# Mutating an antibody Fv against a RelE/ParE family protein

The starting design is an antibody Fv modeled against helices and strands of a RelE/ParE family plasmid stabilization system protein from Capnocytophaga. All structures and binding effects here are computed, not measured.

Target: MEVNWTNEAIESLRETLSYWSERNHSDVYSNKIIDEVESIETFLKEKPTQLSRFIEKIKLYKILIMKGKFALYYDFIEEENVIIIKFFRSTKQKPIGE

Starting design: VH: QVQLVQSGAEVKKPGSSVKVSCKASGYYFKVNGISWVRQAPGQGLEYLGYIDISDGKANYNEKFKGRVTITADKSTSTAYMELSSLRSEDTAVYYCARIRPTPFGKSPFDVWGQGTMVTVSS VL: DVVMTQSPLSLPVTLGQPASISCRSSQSVVDDLGFNWLNWFQQRPGQSPRRLIYKASNRASGVPDRFSGSGSGTDFTLKISRVEAEDVGVYYCMQSLQHPWTFGQGTKLEIK

Co-folded model of the target and the binder:
């Protein structure tokens, strides 16, 4: 099982990391986000749908990280044995497809 | 099961062109990239360029002075490298390799094809 | 272009002993988030290259833990804690920060 990322999801995550490092004058929070994203990638490879909510309108799974502060939206294509992270967003933004 | 399988060896005359194929399987082709690297006999590795499959845009090492064209066909999960105006110095094994984009930059060359020998001789 | 310089170019090693390969870049390969875009590849005789290390110190999947990478900025090292017969081949460093991506000259590891 592989976890892949769209360019949009990559860009959004990198912008978030840069924002918090600059705002805090510290990489501590950004490094926590990185660690949790890496943990979620590992977890999804083993249990692709266990902790996620499926959003029927957009046909994507949603999983929360950082105590609910951020969301990853992903497609699980079972026949191709792949997870594709399509969006990364703050939960203060309007939810996609809800 | 992630695999890149390349077309067979080629013998070419100087001034001609060669087109090498690289068929991908076992992964989601559409969000990953394909790069091309060559190795002359007894020499090191030399990067030629890559294609981002998601948008179809190729980026080239300018050393090749526009002689390299890199393309892809999403429907067949196949990338191509064409090298024109061949010289004897272009005799090499040509490899394709996957680029997997990640949030921490591109992850270069995590899977390699078996290589394609291209011999340019008069 | 970023020039990558490896040392030594030839490395005879006694079986079971450690090995160390140096790679120096002509300019920094650190990105805006602090990651070092330095990769190590192994090419066994007659085979395609395979990736050993990415982002300076991360082992690729299936790579034995006797391989380790270290360094930052412009100076990087690949270490093999205990050389085995299967480690014979050529080792390349490569920077992937600035296009065009560039390789070192290669280091040929042999059992003496």
């Amino acid at each position: 099982m592989e976890v892949n990322w769209t360019n949009e999801a990559i860009e959004s995550l990198r912008e978030t990391l840069s924002y918090w490092s600059e705002r805090n004058h510290s990489d501590v929070y950004s490094n926590k986000i990185i660690d949790e994203v890496e943990s979620i990638e590992t977890f999804l490879k083993e249990k692709p749908t266990q902790l996620s909510r499926f959003i029927e309108k957009i046909k994507l799974y949603k999983i929360l990280i950082m105590k609910g502060k951020f969301a990853l939206y992903y497609d699980f294509i079972e026949e191709e044995n792949v997870i594709i992270i399509k969006f990364f967003r703050s939960t203060k933004q309007k939810p996609i497809g809800e | 099961q992630v695999q890149l399988v390349q077309s067979g060896a080629e013998v070419k005359k100087p001034g001609s062109s060669v087109k090498v194929s690289c068929k991908a399987s076992g992964y989601y082709f559409k969000v990953n990239g394909i790069s091309w690297v060559r190795q002359a006999p007894g020499q090191g590795l030399e990067y030629l360029g890559y294609i981002d499959i998601s948008d179809g845009k190729a980026n080239y090492n300018e050393k090749f002075k526009g002689r390299v064209t890199i393309t892809a066909d999403k429907s067949t999960s196949t990338a191509y490298m064409e090298l024109s105006s061949l010289r004897s110095e272009d005799t090499a094994v040509y490899y394709c390799a996957r680029i997997r984009p990640t949030p921490f930059g591109k992850s270069p060359f995590d899977v390699w094809g078996q290589g394609t020998m291209v011999t340019v001789s008069s | 272009d970023v020039v990558m310089t490896q040392s030594p170019l030839s490395l005879p090693v006694t079986l079971g002993q450690p090995a160390s390969i140096s790679c120096r870049s002509s300019q920094s390969v650190v990105d805006d988030l602090g990651f070092n875009w330095l990769n190590w590849f192994q090419q066994r005789p007659g085979q395609s290259p395979r990736r050993l290390i990415y982002k300076a110190s991360n082992r690729a999947s299936g790579v034995p833990d006797r391989f380790s990478g270290s360094g930052s900025g412009t100076d990087f090292t690949l270490k093999i804690s205990r050389v085995e017969a299967e480690d014979v081949g050529v080792y390349y460093c490569m920077q992937s920060l600035q296009h065009p991506w560039t390789f070192g000259q290669g280091t040929k590891l042999e059992i003496k």

Binder residues are marked HC (heavy chain) or LC (light chain) and numbered sequentially along each chain. Unmarked residues belong to the target.

In CDR-H3, HC Pro103 and HC Phe104 rest against Trp5, Leu13, Ile34 and Glu38, while HC Arg98 and HC Arg100 pair with Glu2. CDR-H1 lies on the strands, CDR-H2 reaches Asn7, and CDR-L1 meets Arg14. Each variant is made from the template, meaning the best design so far.

## HC p.Tyr28Lys and LC p.Leu33Gln

HC Tyr28 covers Ile77, Glu80, Val82 and Ile84, and LC Leu33 lies against Arg14 and Leu17. The predicted verdict on the pair is reduced binding. Lysine pairs with Glu80 but leaves Ile77, glutamine only grazes the target, and both LC salt bridges to Arg14 disappear. The new charge pair probably cannot repay these losses.

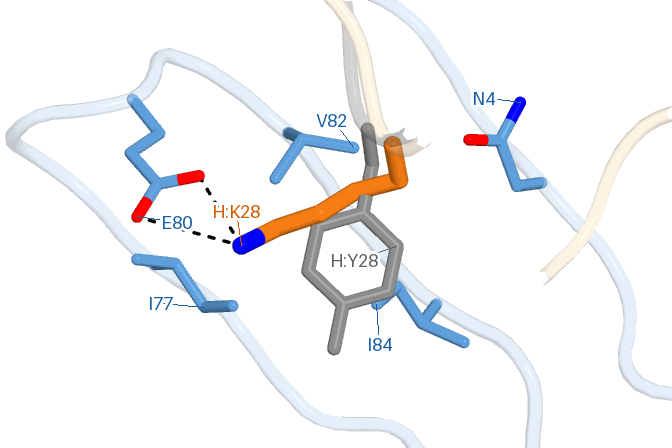
HC p.Tyr28Lys, old side chain gray and new orange, with target Ile77, Glu80, Val82 and Ile84 in blue. Dashes in these pictures mark polar contacts in a single prediction; the description keeps to bonds found in a majority of the models.

## HC p.Phe104Asn

The HC Phe104 ring rests on Ile34 and Glu38. When asparagine is modeled here, the complex is greatly destabilized. No reliable pose emerges, which suggests that a small amide cannot replace the ring's broad packing surface.

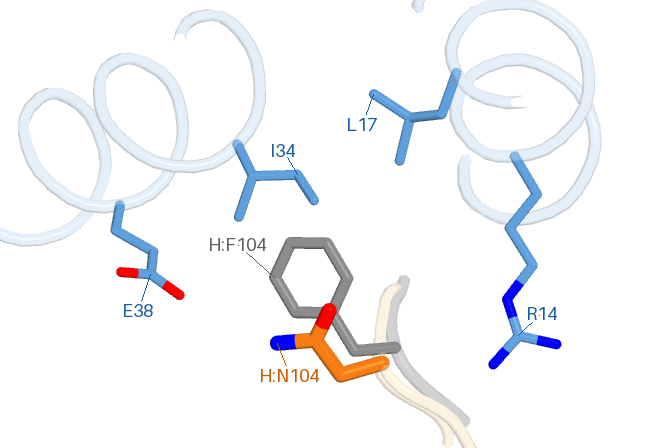
HC p.Phe104Asn with target Ile34 and Glu38.

## HC p.Arg98Tyr, HC p.Phe104Val and LC p.Asp32Tyr

HC Arg98 pairs with Glu2, HC Phe104 contacts Ile34 and Glu38, and LC Asp32 pairs with Arg14. The predicted effect is a probable severe impairment. The binder cannot be placed with confidence; removing two charged partners and a ring may each contribute.

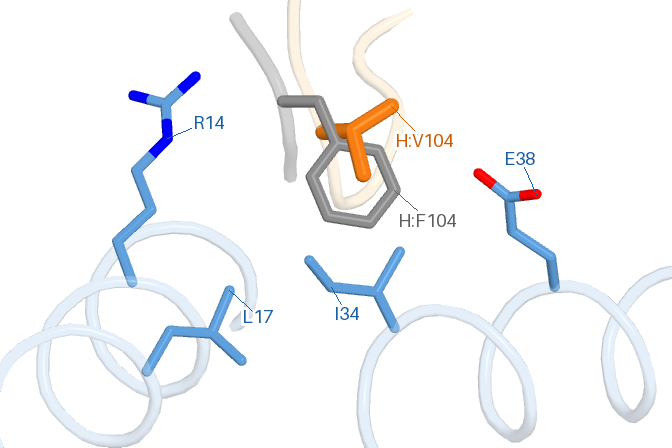
HC p.Phe104Val with target Arg14, Ile34 and Glu38.

## HC p.Val31Ile

HC Val31, in CDR-H1, touches Asn4. Computation gives tighter binding for isoleucine, and this variant becomes the template. The side chain keeps Asn4 and also reaches Thr6, so its extra carbon probably extends the packing.

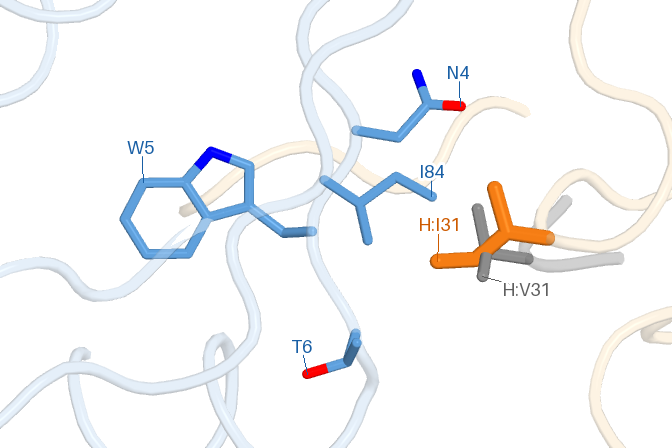
HC p.Val31Ile with target Asn4 and Thr6.

## HC p.Phe104Tyr and LC p.Leu33Glu

HC Phe104 now contacts Leu13, Ile34 and Glu38, its backbone bonding to Arg14; LC Leu33 covers Arg14, Leu17 and Ser18. One would expect this variant to bind far more weakly than the template. Tyrosine keeps Ile34 and Glu38 and hydrogen-bonds to Glu41, but glutamate finds no stable partner. Lost leucine packing is a plausible cause, though neither mutation is isolated.

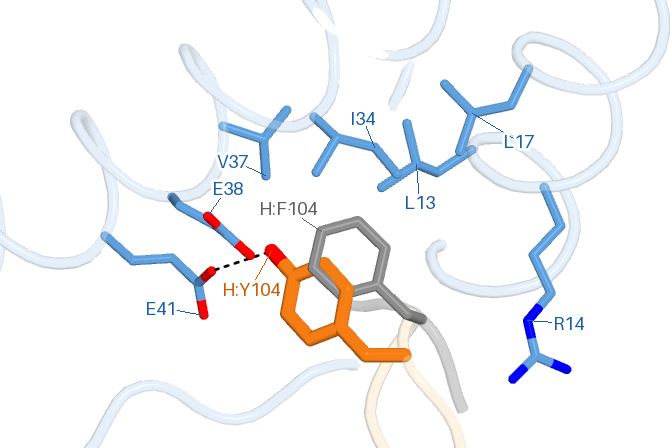
HC p.Phe104Tyr with target Ile34, Glu38 and Glu41.

## HC p.Arg100Lys and HC p.Pro103Phe

In this template, HC Arg100 bonds to the Val3 backbone, and HC Pro103 touches Trp5, Val37 and Glu41. The predicted verdict is improved binding, and both mutations carry forward. Lysine forms a salt bridge with Glu2. Phenylalanine spans Trp5, Leu13, Ile34, Val37 and Glu38, taking over contacts from HC Phe104. Fuller packing, charge pairing or both may explain the gain.

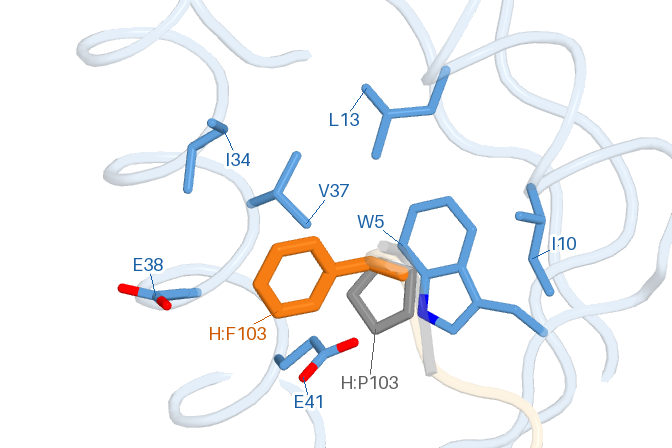
HC p.Pro103Phe with target Trp5, Leu13, Ile34 and Val37.

## HC p.Tyr27Asp

HC Tyr27, in CDR-H1, only brushes Glu2. With aspartate modeled, the complex is strongly destabilized. The contact remains marginal, but HC Lys100 loses its Glu2 salt bridge and HC Asn32 its bond to Asn4. An added negative charge near Glu2 may disturb this polar network.

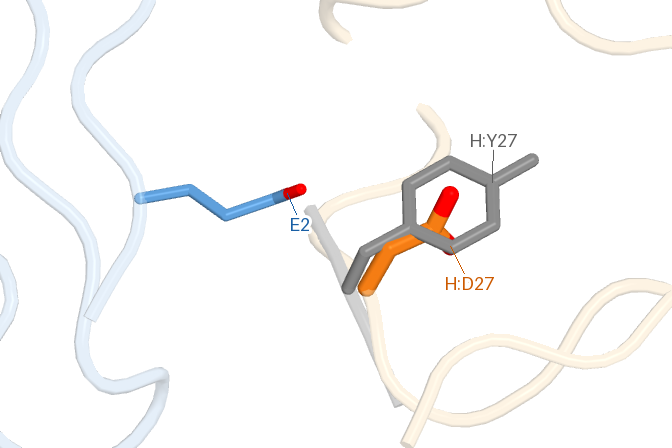
HC p.Tyr27Asp with target Glu2.

## HC p.Ile31Leu, HC p.Phe103Val and LC p.Asp31Glu

HC Ile31 touches Asn4 and Thr6, HC Phe103 covers the hydrophobic patch around Trp5 and Ile34, and LC Asp31 pairs with Arg14. Modeling indicates a probable large impairment. Leucine trades Thr6 for Ile84, valine shifts to Ile10, Leu13 and Arg14, and glutamate loses the salt bridge. Even conservative exchanges apparently alter the fit, though their separate costs are unknown.

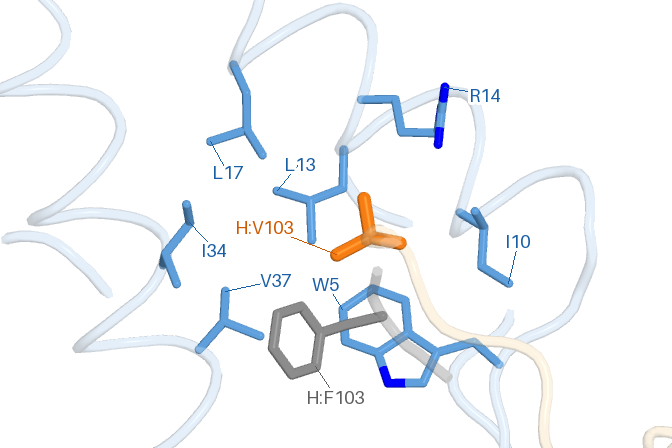
HC p.Phe103Val with target Ile10, Leu13 and Arg14.

## HC p.Pro101Thr and HC p.Thr102Trp

In CDR-H3, HC Pro101 rests on Asn4 and bonds backbone to backbone with Trp5; HC Thr102 skims Trp5 and Ile10. Computed binding is much weaker. Threonine's backbone bonds to Asn4 instead, tryptophan adds little contact, and HC Asp52 and HC Lys106 release Asn7. The loop probably sits less favorably along the strand.

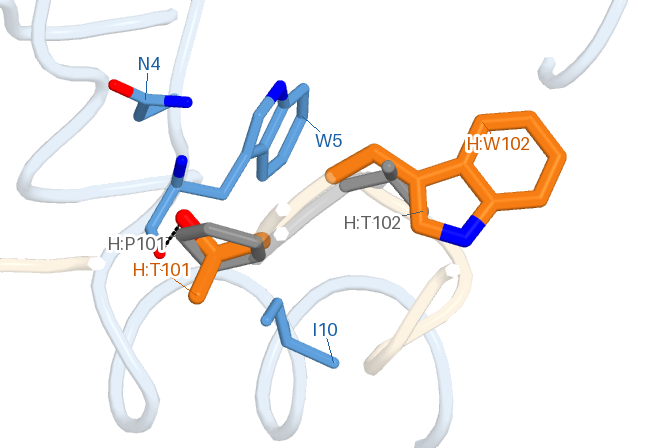
HC p.Pro101Thr and HC p.Thr102Trp with target Asn4, Trp5 and Ile10.

## HC p.Ser54Pro and HC p.Pro101Asp

HC Ser54, in CDR-H2, grazes Asn7, while HC Pro101 engages Asn4 and Trp5. One would expect far weaker binding from this variant. Aspartate keeps the Trp5 backbone bond but not the Asn4 packing, and the new proline makes no lasting contact. HC Asp52 and HC Lys106 again release Asn7, perhaps because the loops shift.

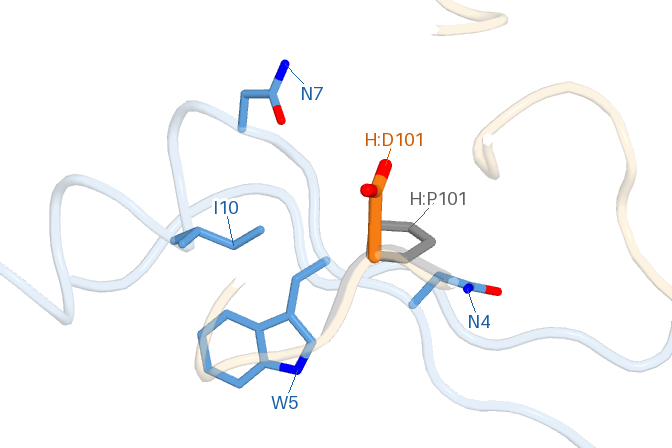
HC p.Pro101Asp with target Asn4, Trp5 and Asn7.

## HC p.Tyr28Ile and HC p.Gly105Arg

HC Tyr28 covers the patch around Val82, and HC Gly105, in CDR-H3, lightly touches Ile10. The predicted verdict is sharply reduced binding. With no dependable pose, the cause is uncertain: isoleucine may cover too little, or arginine may not fit where glycine does.

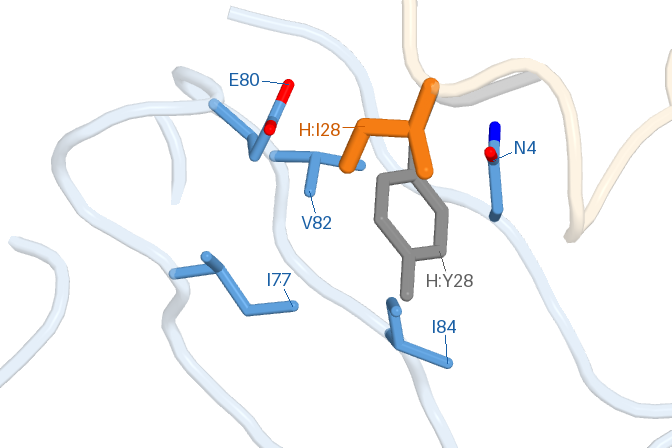
HC p.Tyr28Ile laid onto the template's pose, with target Ile77, Glu80, Val82 and Ile84.

## HC p.Asn32Tyr, HC p.Phe103Trp and LC p.Phe35Glu

HC Asn32 hydrogen-bonds to Asn4, HC Phe103 occupies the Trp5 patch, and LC Phe35 leans on Ile34. When these mutations are modeled, the complex is severely destabilized. Its geometry is unresolved. Larger rings may crowd the interface, and glutamate is an unlikely match for Ile34.

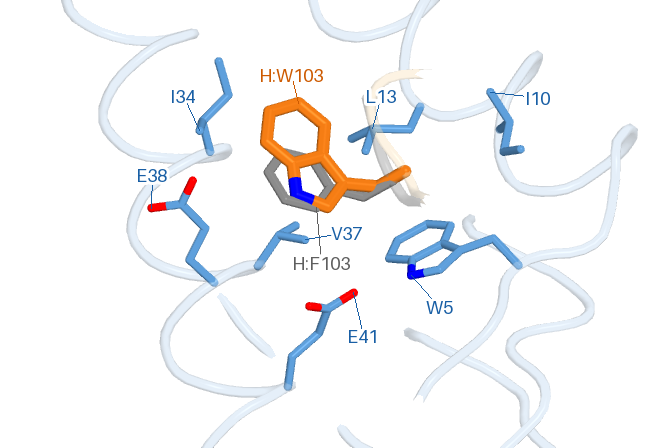
HC p.Phe103Trp with target Trp5, Leu13, Ile34 and Val37.

## HC p.Asp52Trp and HC p.Pro101Arg

HC Asp52 hydrogen-bonds to Asn7, and HC Pro101 meets Asn4 and Trp5. The prediction is a probable major impairment. Arginine retains the backbone bond and lies along Trp5, Thr6 and Ile10, but tryptophan finds no steady partner. Lost hydrogen bonds to Asn7, and from HC Phe104 to Arg14, may outweigh the added packing.

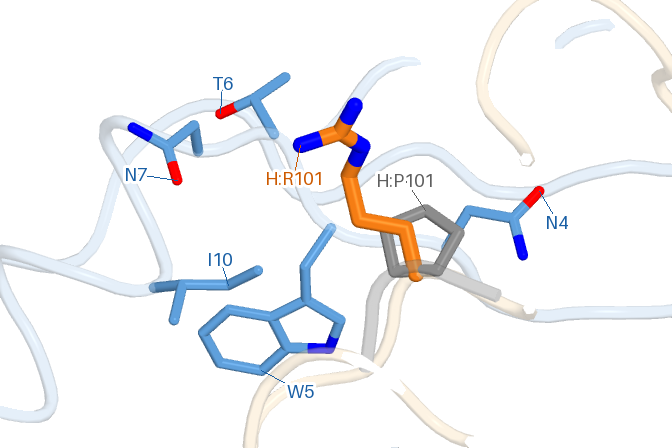
HC p.Pro101Arg with target Trp5, Thr6 and Ile10.

## HC p.Arg98Asn and HC p.Lys100Gln

Both original residues form salt bridges with Glu2. Computation gives much weaker binding for the neutral pair. Asparagine disengages, while glutamine bonds to Asn4 and the Val3 backbone. Other bonds to Asn4 and Asn7 vanish, although LC Lys55 gains a salt bridge with Glu38. Positive charge near Glu2 therefore seems hard to replace.

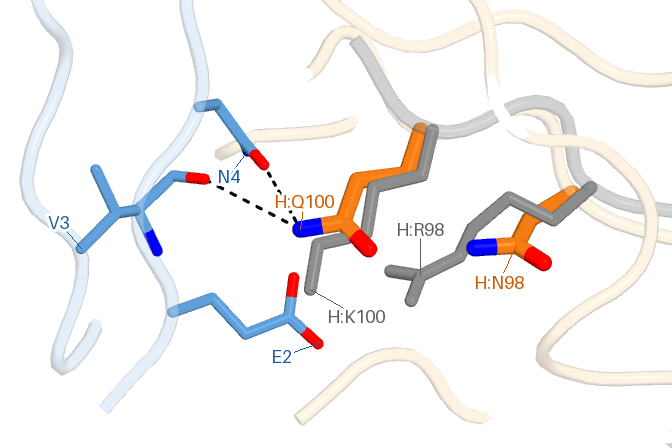
HC p.Arg98Asn and HC p.Lys100Gln with target Glu2, Val3 and Asn4.

## HC p.Pro101Gln, HC p.Phe103Met and HC p.Phe104Tyr

HC Pro101 engages Asn4 and Trp5, HC Phe103 covers the Trp5 patch, and the HC Phe104 backbone bonds to Arg14. One would expect this variant to bind more tightly, and it becomes the template. Glutamine keeps the Trp5 backbone pairing and adds hydrogen bonds to that backbone and to Asn7, which HC Lys106 releases. Flexible methionine preserves phenylalanine's contacts, while tyrosine meets Ile34 and hydrogen-bonds to Glu38. The gain plausibly comes from adding polar bonds while keeping the patch covered, but no single mutation can be credited.

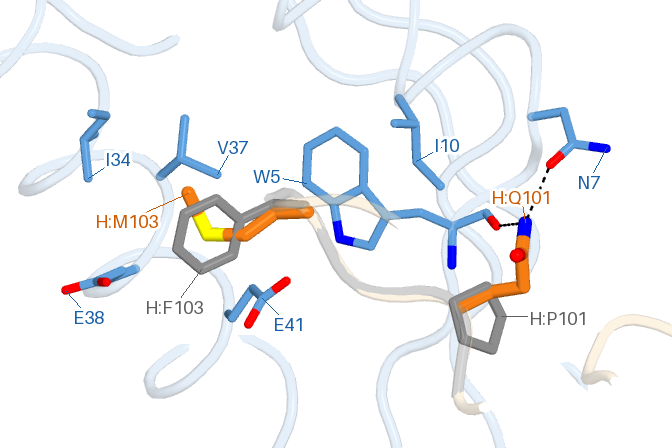
HC p.Pro101Gln and HC p.Phe103Met with target Trp5, Asn7, Ile34 and Glu38.

## HC p.Tyr28Lys, HC p.Arg98Asn and HC p.Gly105Met

HC Tyr28 covers the Val82 patch, HC Arg98 pairs with Glu2, and HC Gly105 brushes Ile10. The predicted verdict is greatly reduced binding. No trustworthy pose results. Lost aromatic packing, lost charge pairing and added bulk in the loop are all possible causes.

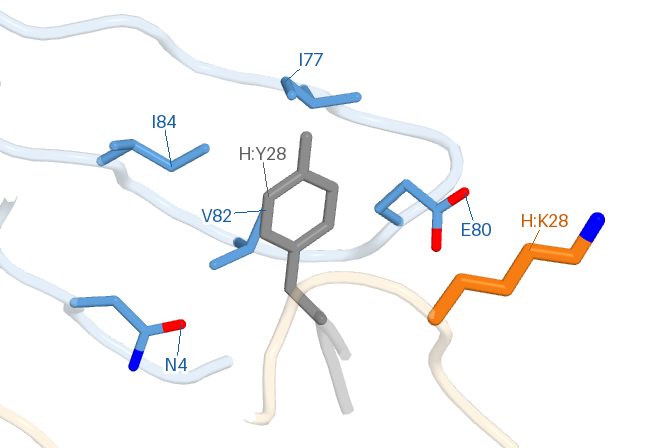
HC p.Tyr28Lys laid onto the template's pose, with target Ile77, Glu80, Val82 and Ile84.

## HC p.Asp55Asn

HC Asp55, in CDR-H2, scarcely reaches Asn7. When asparagine is modeled, the complex is essentially unaffected, and the template stays. The amide touches Asn7 just as lightly, suggesting that this peripheral charge matters little.

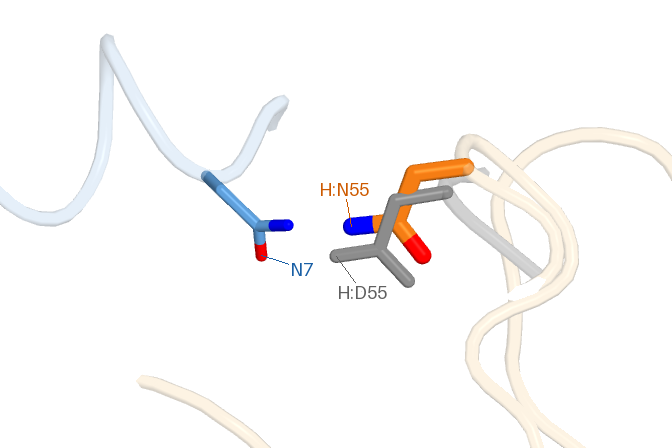
HC p.Asp55Asn with target Asn7.

## HC p.Met103Ile

HC Met103 spans Trp5, Leu13, Ile34, Val37 and Glu38. The modeled effect of isoleucine is a probable large impairment. It misses Ile34 and Glu38, while HC Gln101 loses its Trp5 bonds and HC Lys100 its Glu2 salt bridge. A shorter, β-branched side chain likely both underfills the patch and displaces the loop.

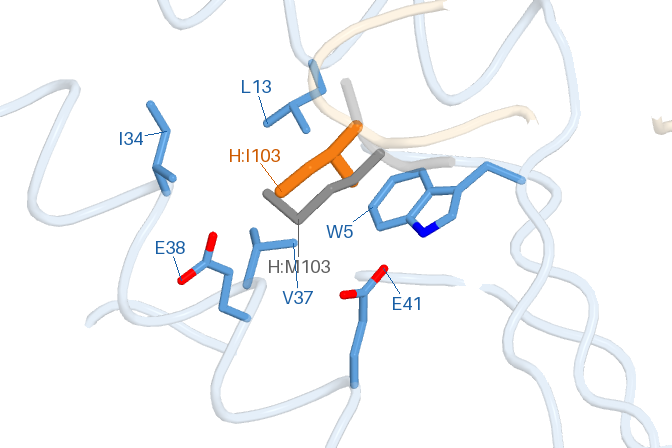
HC p.Met103Ile with target Trp5, Leu13, Ile34, Val37 and Glu38.

## The resulting design

The best design carries HC p.Val31Ile, HC p.Arg100Lys, HC p.Pro101Gln, HC p.Pro103Met and HC p.Phe104Tyr. It is predicted to bind far better than the start, with a confidently modeled interface.

Final design: VH: QVQLVQSGAEVKKPGSSVKVSCKASGYYFKINGISWVRQAPGQGLEYLGYIDISDGKANYNEKFKGRVTITADKSTSTAYMELSSLRSEDTAVYYCARIKQTMYGKSPFDVWGQGTMVTVSS VL: DVVMTQSPLSLPVTLGQPASISCRSSQSVVDDLGFNWLNWFQQRPGQSPRRLIYKASNRASGVPDRFSGSGSGTDFTLKISRVEAEDVGVYYCMQSLQHPWTFGQGTKLEIK

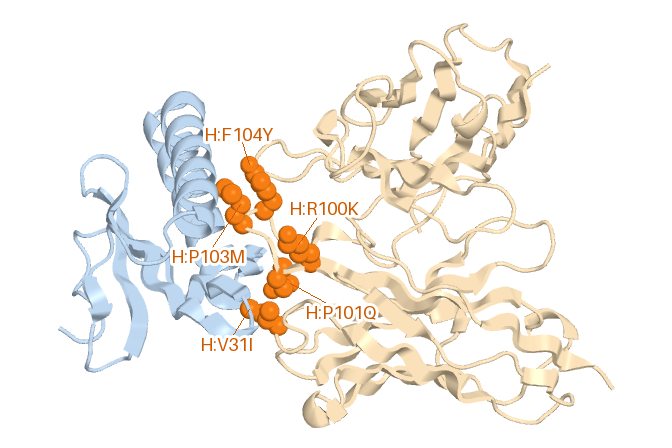
The final complex, target pale blue and binder pale orange, with side chains that differ from the start as orange spheres.

## What the target wants from a binder

The predictions favor a hydrophobic side chain at HC 103 that reaches from Trp5 to Ile34, as methionine and phenylalanine do, beside an aromatic ring at HC 104. Further packing comes from HC Tyr28 on the Val82 patch, HC Ile31 on Asn4 and Thr6, and LC Leu33 and LC Phe35 on the helices.

They also favor matched polar groups: positive charges at HC 98 and HC 100 for Glu2, aspartates at LC 31 and LC 32 for Arg14, and hydrogen bonds from HC Asn32, HC Asp52 and HC Gln101 along Asn4 to Asn7. Many of these preferences rest on combined mutations and remain tentative.

The clearest things to avoid are aspartate at HC 27, a β-branched residue at HC 103 and a small polar one at HC 104. More broadly, the predictions favor new contacts that leave the hydrophobic patches covered and the salt bridges intact.